Interviewer: The target is an ASCH domain-containing protein from Alphaproteobacteria: MVAYSFTPRFEVPILEGRKTRTIRAIGRRRHARPGEELQLYVGMQTSACRLLARRSCSSVVPVRLVFGTAGLAELFEVDGAPIAPAAMEAFARADGFEDTGDMARFWFATHAKRGTAVVDFAGLMVSWA

The starting nanobody, numbered sequentially, is: QVQLQESGGGLVQAGGSLRVSCAASGRLLSDFDVAWFRQAPGKEREFLAAMKSDNTKLYGDSVRGRFTISRDYAKNSVDLQLDGLRPEDTAVYYCAAIEPSDDDPWDWDLAYWGQGTQVTVSS

The two are predicted to dock like this:
Amino acid sequence: MVAYSFTPRFEVPILEGRKTRTIRAIGRRRHARPGEELQLYVGMQTSACRLLARRSCSSVVPVRLVFGTAGLAELFEVDGAPIAPAAMEAFARADGFEDTGDMARFWFATHAKRGTAVVDFAGLMVSWA
Amino acid sequence: QVQLQESGGGLVQAGGSLRVSCAASGRLLSDFDVAWFRQAPGKEREFLAAMKSDNTKLYGDSVRGRFTISRDYAKNSVDLQLDGLRPEDTAVYYCAAIEPSDDDPWDWDLAYWGQGTQVTVSS
């Protein structure tokens, strides 16, 4: 099994079943495999840590997210293929955001530095059923 | 304790391409946030692009769509592909490596810097 930590903003979307995946950087930590149990926490490594849910991993695929200045989602690629622009809003909501603008602001706040106009992130999308 | 060397600069005609490379010795560049800058005479140093240690790519506004940053693990390098070059891209191109930090902004006074490579674009 693999544990993933979330900021509190994602608690309700996870419990409602609206958020069905997490997007993570490829690093030293092992990610889940299909069929493996996921433990979804809020506040891991804090005194406020609590388990939200146990889920079964349904897939793990490469993902690329490109965001521009002013909160524009420019390109989402899933498993090496771009998704249609019309599908981008649903993609953002399935990751627990209100819309692509909300997602873009979150990704810029998390990854961008002074002078950045484009954030181009590549990682893994870990999904659950 | 990392030494950086840029290469790949030169003279090219407008509309041409060059690839500049930032190779390191001493430590792996994958352990750093690595950025490319340029500086023309009489101008301030300009941020172009960065490769974060988590492989997130960042681009400045003036070069989006024309410059592409990439990593070569085998060569321990971070490269910048320069396409659609214009005379105003003429500058010395520098790479810098800094320890990753959650803090914003980067303090580039704490970075390791290369000596630079000259890119000259003729009209």
């Amino acid at each position: 099994m693999v544990a993933y930590s979330f900021t509190p903003r994602f608690e309700v979307p996870i419990l409602e079943g609206r958020k069905t995946r997490t997007i993570r950087a490829i690093g030293r930590r092992r990610h889940a495999r299909p069929g493996e149990e996921l433990q979804l926490y809020v506040g891991m490594q804090t005194s406020a840590c609590r388990l939200l849910a146990r889920r079964s991993c349904s897939s793990v695929v490469p993902v690329r997210l490109v965001f521009g200045t002013a909160g524009l989602a420019e390109l989402f690629e899933v498993d090496g293929a771009p998704i249609a622009p019309a599908a981008m809003e649903a993609f953002a909501r399935a990751d627990g955001f209100e819309d692509t603008g909300d997602m873009a602001r979150f990704w810029f706040a998390t990854h961008a530095k002074r002078g950045t106009a484009v954030v181009d992130f590549a990682g893994l999308m870990v999904s659950w059923a | 304790q990392v030494q950086l060397q840029e290469s790949g600069g030169g003279l090219v005609q407008a509309g041409g391409s060059l690839r500049v490379s930032c190779a390191a010795s001493g430590r792996l560049l994958s352990d750093f946030d690595v950025a490319w800058f340029r500086q023309a005479p009489g101008k301030e140093r300009e941020f172009l692009a960065a490769m974060k240690s988590d492989n997130t790519k960042l681009y400045g506004d003036s070069v989006r769509g024309r410059f592409t940053i990439s990593r070569d693990y085998a060569k321990n390098s971070v490269d910048l592909q320069l396409d659609g070059l214009r005379p105003e891209d003429t500058a010395v191109y520098y790479c810098a490596a800094i320890e990753p930090s959650d803090d914003d902004p980067w303090d580039w006074d704490l970075a390791y810097w290369g000596q630079g490579t000259q890119v000259t674009v003729s009209s």

Designer: Every structure and every change in binding here is predicted, not measured.

Interviewer: What's your verdict on D103N in the binder's CDR3: help, hindrance or neither?

Designer: Neither, by prediction, so the starting design remains the running best. Aspartate and asparagine both hydrogen-bond to the target's K113 through their backbone, which needs no particular side chain.

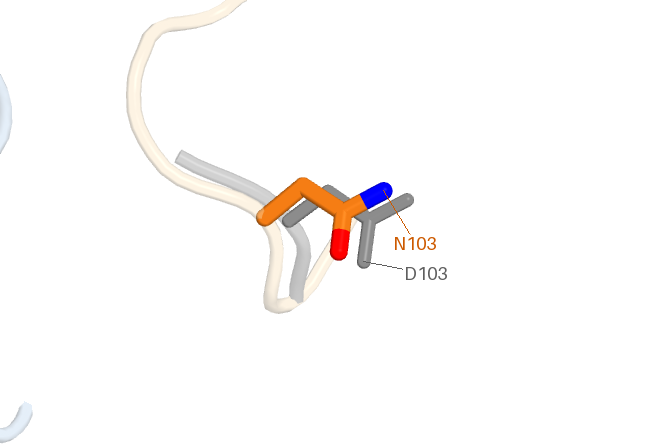
D103N, with no target residue close enough to draw; close-ups show old side chains gray, new ones orange and target residues blue. Only one of the repeated predictions is pictured each time, with dashes for its possible hydrogen bonds; the text goes by what most predictions agree on, which may be fewer bonds.

Interviewer: Any binding benefit from Y59M/W106Y?

Designer: None, it's a large predicted liability, leaving no reliable pose. In CDR2, Y59 pairs its backbone with the target's A117 and V118 and rests against V118, while CDR3's W106 lies against the target's K113. Smaller side chains may weaken either patch, but I can't separate the changes.

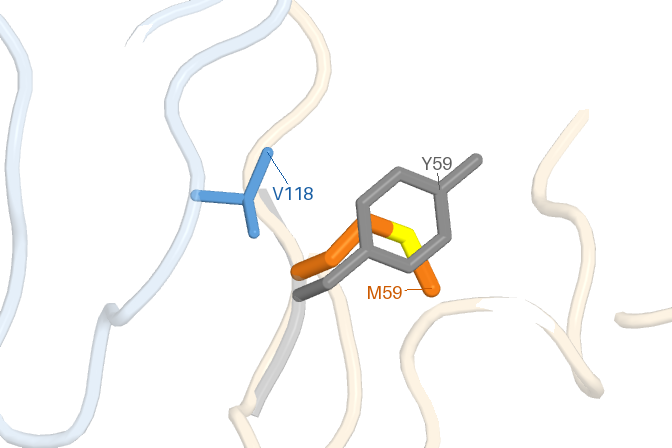
Y59M beside the target's V118.

Interviewer: How does S101N/D104N affect complex formation?

Designer: It's predicted to be about unaffected, so we keep neither change. Neither CDR3 asparagine holds a steady contact, and the binder loses hydrogen bonds from S101 and D103 to the target's K113, and from K52 to the target's H111. New packing of the binder's F47 and W108 against K113 may compensate.

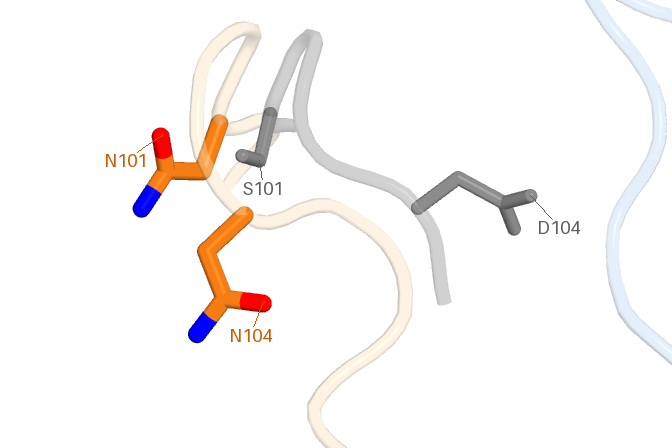
S101N/D104N, with the old binder overlaid on the new pose.

Interviewer: Does D104W disrupt association with the target?

Designer: Yes, severely, in the prediction. D104 only grazes the target's K113 and R114, yet tryptophan leaves no convincing placement for the binder. Its bulky double ring may fit poorly there.

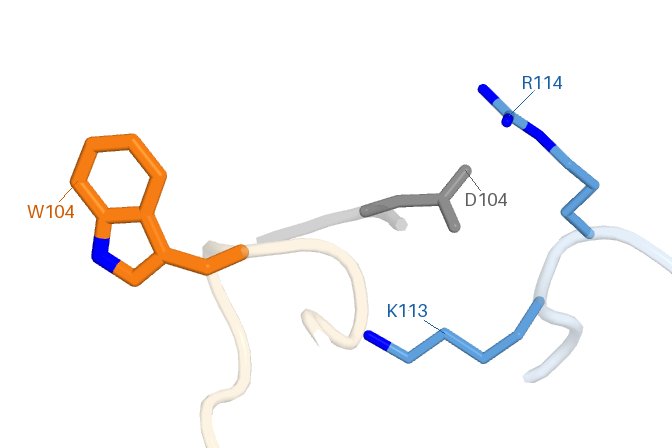
D104W overlaid on the earlier pose, near the target's K113 and R114.

Interviewer: Would you expect D104Y/P105E to destabilise the complex?

Designer: No, I'd expect it to be stabilised, and this candidate becomes the running best. Y104 now lies against the target's K113 and R114 and forms a backbone hydrogen bond with R114. E105 keeps proline's packing on R114 and adds a salt bridge. Those long, positive side chains plausibly suit both a ring and an acid, though the credit belongs to the pair.

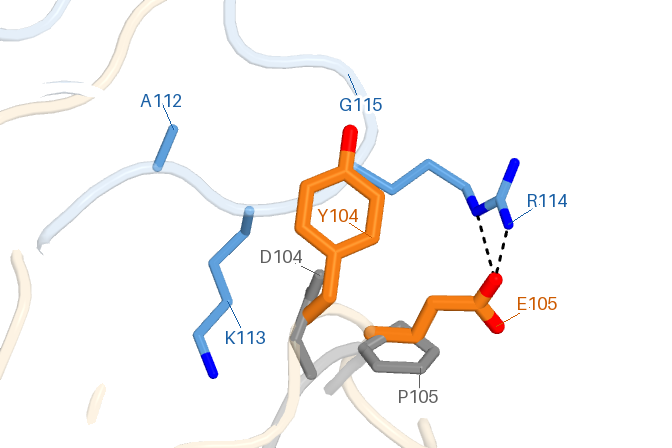
D104Y/P105E with the target's A112, K113, R114 and G115.

Interviewer: What's the expected binding outcome of Y59L?

Designer: Probably unchanged binding, so Y59 stays. Leucine preserves the backbone bonds to the target's A117 and V118, and the packing against V118. An aromatic ring seems unnecessary here.

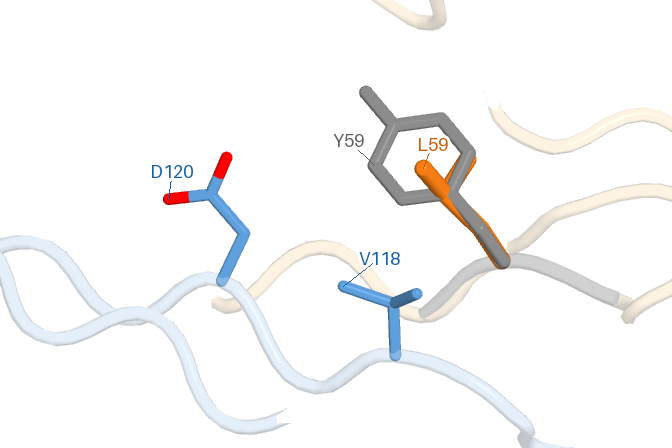
Y59L beside the target's V118 and D120.

Interviewer: And your verdict on K57E?

Designer: A major predicted hindrance, with no dependable pose. CDR2's K57 makes a backbone hydrogen bond with the target's D120. Glutamate could make that bond too, but it brings a negative charge near an aspartate, so I suspect repulsion.

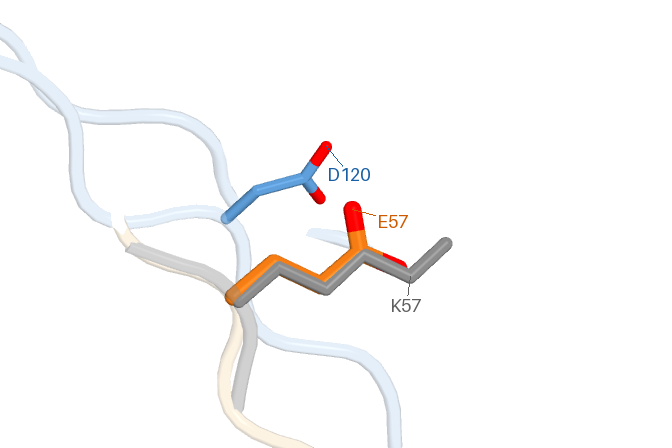
K57E overlaid on the earlier pose, beside the target's D120.

Interviewer: Does binding gain anything from L58I/S101D?

Designer: No, the prediction is far worse, and the binder finds no clear position. CDR2's L58 nestles among the target's A112, K113, T116 and V119, and S101 bonds to K113 through its backbone. Isoleucine branches closer to the backbone and might spoil that fit, but either change could be responsible.

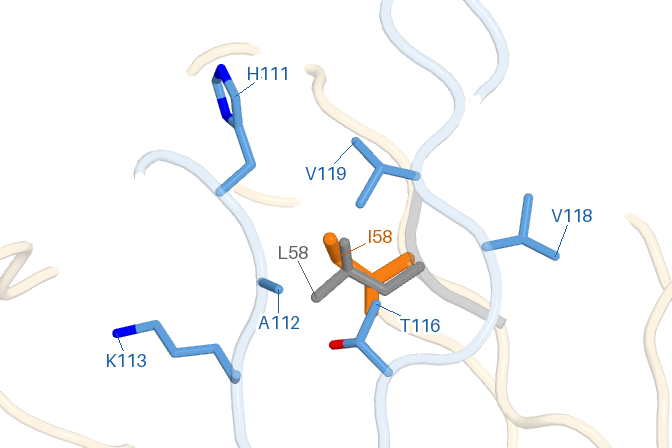
L58I among the target's H111, A112, K113, T116, V118 and V119.

Interviewer: What does D103N do to complex formation now, alongside Y104 and E105?

Designer: It's predicted to favour it, giving a new running best. The backbone bond to the target's K113 is the same, so the contacts don't explain the gain. The change was neutral earlier; perhaps shedding a charge helps now that E105 is nearby.

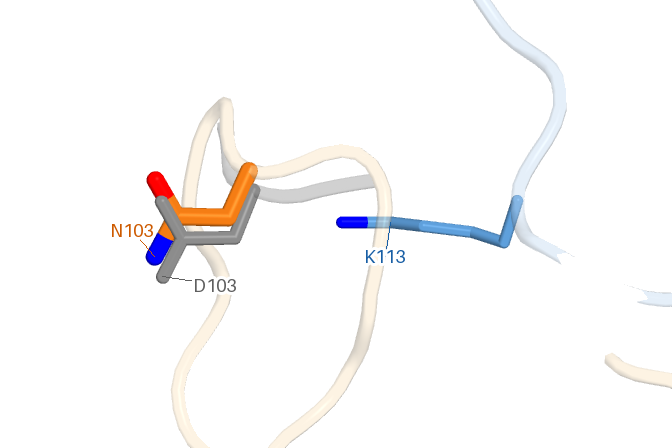
D103N beside the target's K113.

Interviewer: Is association disrupted by D31Y/L58Y?

Designer: Yes, it's predicted to suffer badly, and no trustworthy pose emerges. CDR1's D31 had a salt bridge with the target's R28, which tyrosine can't make. Tyrosine may also be too large for L58's spot by the target's T116 and V119, though the effects are entangled.

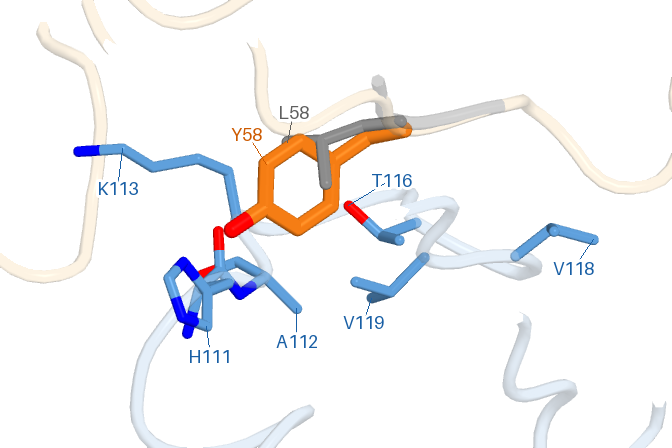
L58Y overlaid on the earlier pose, with the target's H111, A112, K113, T116, V118 and V119.

Interviewer: Would D31R/D33E destabilise the complex?

Designer: No, the model has it stabilised, and both CDR1 changes join the running best. R31 gives up the salt bridge to the target's R28 and has no steady contact. But where D33 hardly reached the target's K113, E33 forms a salt bridge. Glutamate's extra carbon plausibly closes the gap, although neither change is tested alone.

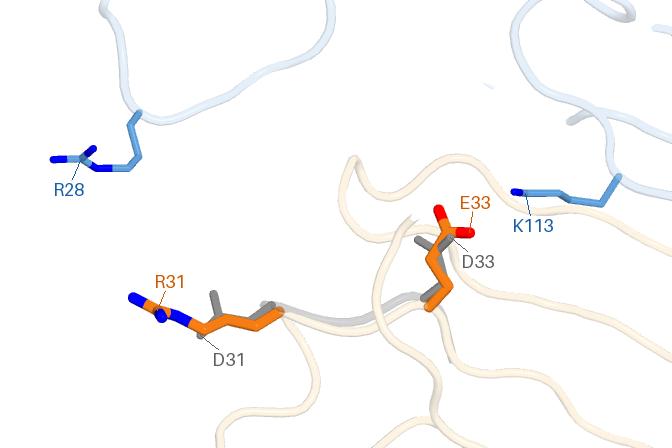
D31R/D33E with the target's R28 and K113.

Interviewer: What do you expect from L110S?

Designer: Probably improved binding, so it's carried forward. Neither residue at this CDR3 position touches the target steadily. However, the binder's S101 gains another hydrogen bond to the target's K113, and W106 gains one to the backbone of the target's R114. I infer that the small, polar serine lets the loop settle differently.

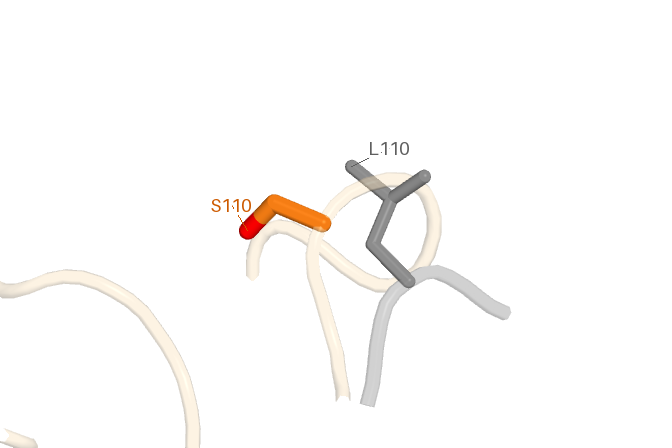
L110S, with no target residue close enough to draw.

Interviewer: Is K52Y a help, a hindrance or neither?

Designer: A large hindrance, as modelled. CDR2's K52 hydrogen-bonds to the backbone of the target's H111. With tyrosine the binder adopts a different pose, and the ring meets the target's T7 and P8. Lysine's slender reach probably helps anchor the original arrangement.

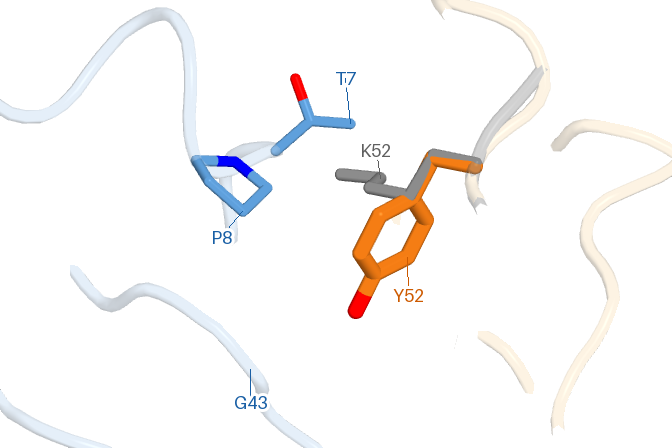
K52Y with the target's T7, P8 and G43, the old binder overlaid on the new pose.

Interviewer: Any benefit from Y59A/Y104W?

Designer: None, predicted binding falls sharply. A59 keeps the backbone bonds but no longer packs against the target's V118. W104 holds on to the target's R114 but loses A112 and K113, and the recently gained bonds from the binder's S101 and W106 disappear. Both changes cost packing, so I can't blame just one.

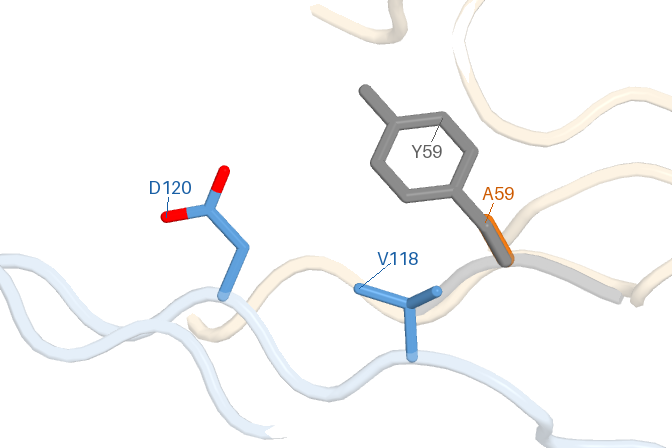
Y59A beside the target's V118 and D120.

Interviewer: How does complex formation respond to S101D alone?

Designer: It's predicted to stay about the same, so serine remains. Two hydrogen bonds to the target's K113 give way to a salt bridge, apparently an even trade. That casts suspicion on isoleucine in L58I/S101D, although the surrounding binder has changed since.

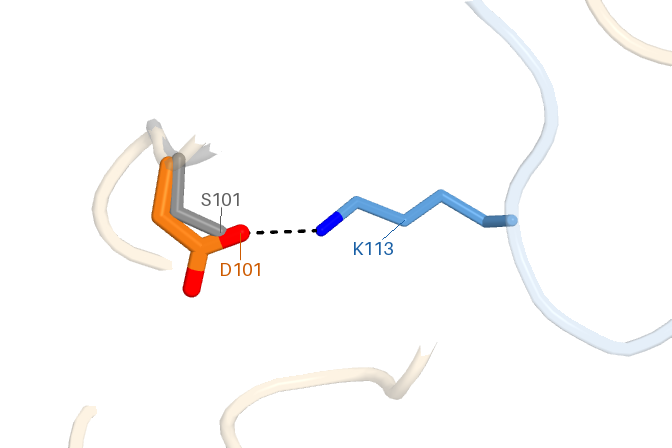
S101D beside the target's K113.

Interviewer: Does D54G/L58Y disrupt association?

Designer: Yes, heavily, with no credible pose predicted. Glycine removes the CDR2 side chain that rests on the target's A25, and tyrosine replaces the leucine fitted against the target's K113, T116 and V119. Both candidates containing L58Y fare badly, which suggests crowding, but each has a second change.

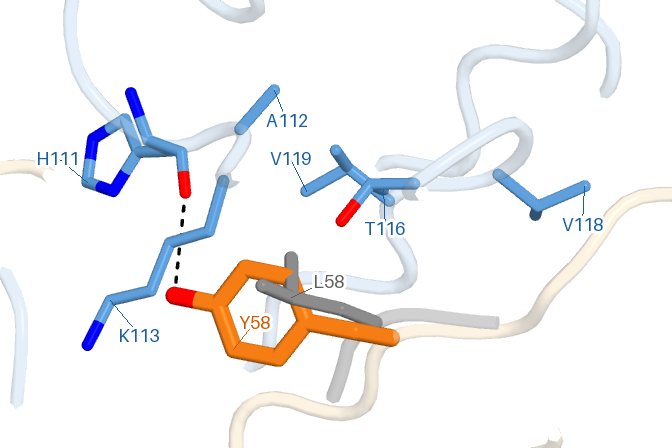
L58Y among the target's H111, A112, K113, T116, V118 and V119.

Interviewer: Would you expect S101E/N103I to destabilise the complex?

Designer: Yes, I'd expect a large loss of stability. Both positions lose their hydrogen bonds to the target's K113: E101 has no steady contact and I103 merely brushes it. The binder's E33 also loses its salt bridge, and Y104 its packing on the target's A112 and K113. Together, the longer acid and the branched hydrophobe seem to unsettle the whole cluster.

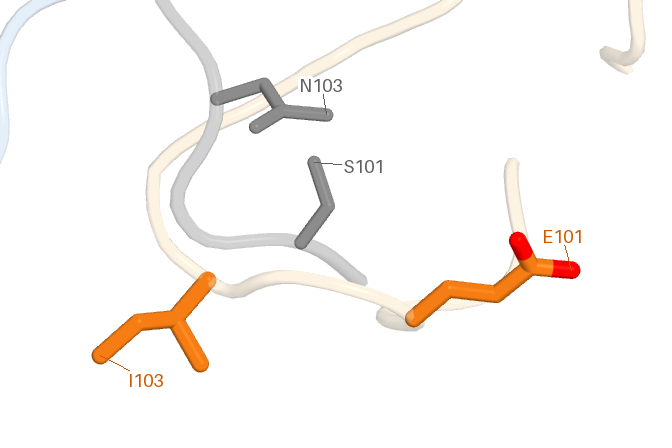
S101E/N103I, with the old binder overlaid on the new pose.

Interviewer: Which design comes out best overall?

Designer: The one carrying D31R/D33E/D103N/D104Y/P105E/L110S, with a confidently modelled interface and far better predicted binding than the start: QVQLQESGGGLVQAGGSLRVSCAASGRLLSRFEVAWFRQAPGKEREFLAAMKSDNTKLYGDSVRGRFTISRDYAKNSVDLQLDGLRPEDTAVYYCAAIEPSDNYEWDWDSAYWGQGTQVTVSS

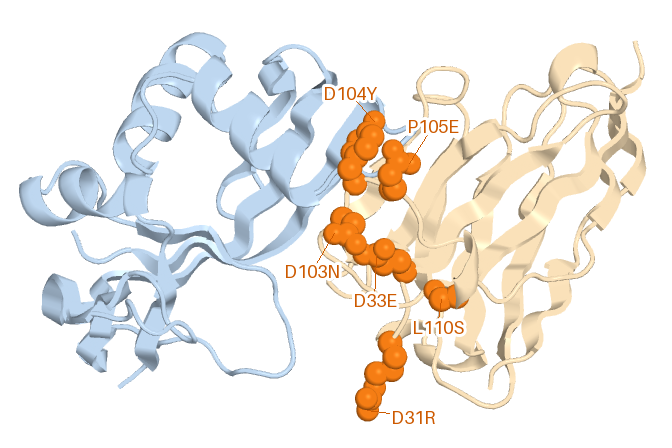
The final complex, target pale blue and binder pale orange, with side chains that differ from the start as orange spheres.

Interviewer: So what does this target want from a binder?

Designer: The predictions favour surrounding the target's K113 and R114. On the binder, that means glutamates at 33 and 105 for salt bridges, Y104 and W106 for packing and hydrogen bonds, serine or aspartate at 101, and asparagine at 103. Serine at 110 seems to help indirectly.

They also favour preserving CDR2's backbone pairing with the target's A117, V118 and D120. Keep the binder's K57 and L58, tyrosine or leucine at 59 to cover V118, and K52 to reach the target's H111. In the framework, F47 rests on the target's G115 and T116, and R64 forms a salt bridge with its E74, though neither is varied.

They disfavour glutamate at 57, tyrosine at 52 and tryptophan at 104. Replacing L58, alanine at 59 and S101E/N103I look risky, on evidence from paired changes only. And the binder's R31 sits near the like-charged R28 of the target, so being in the best design doesn't show that it helps.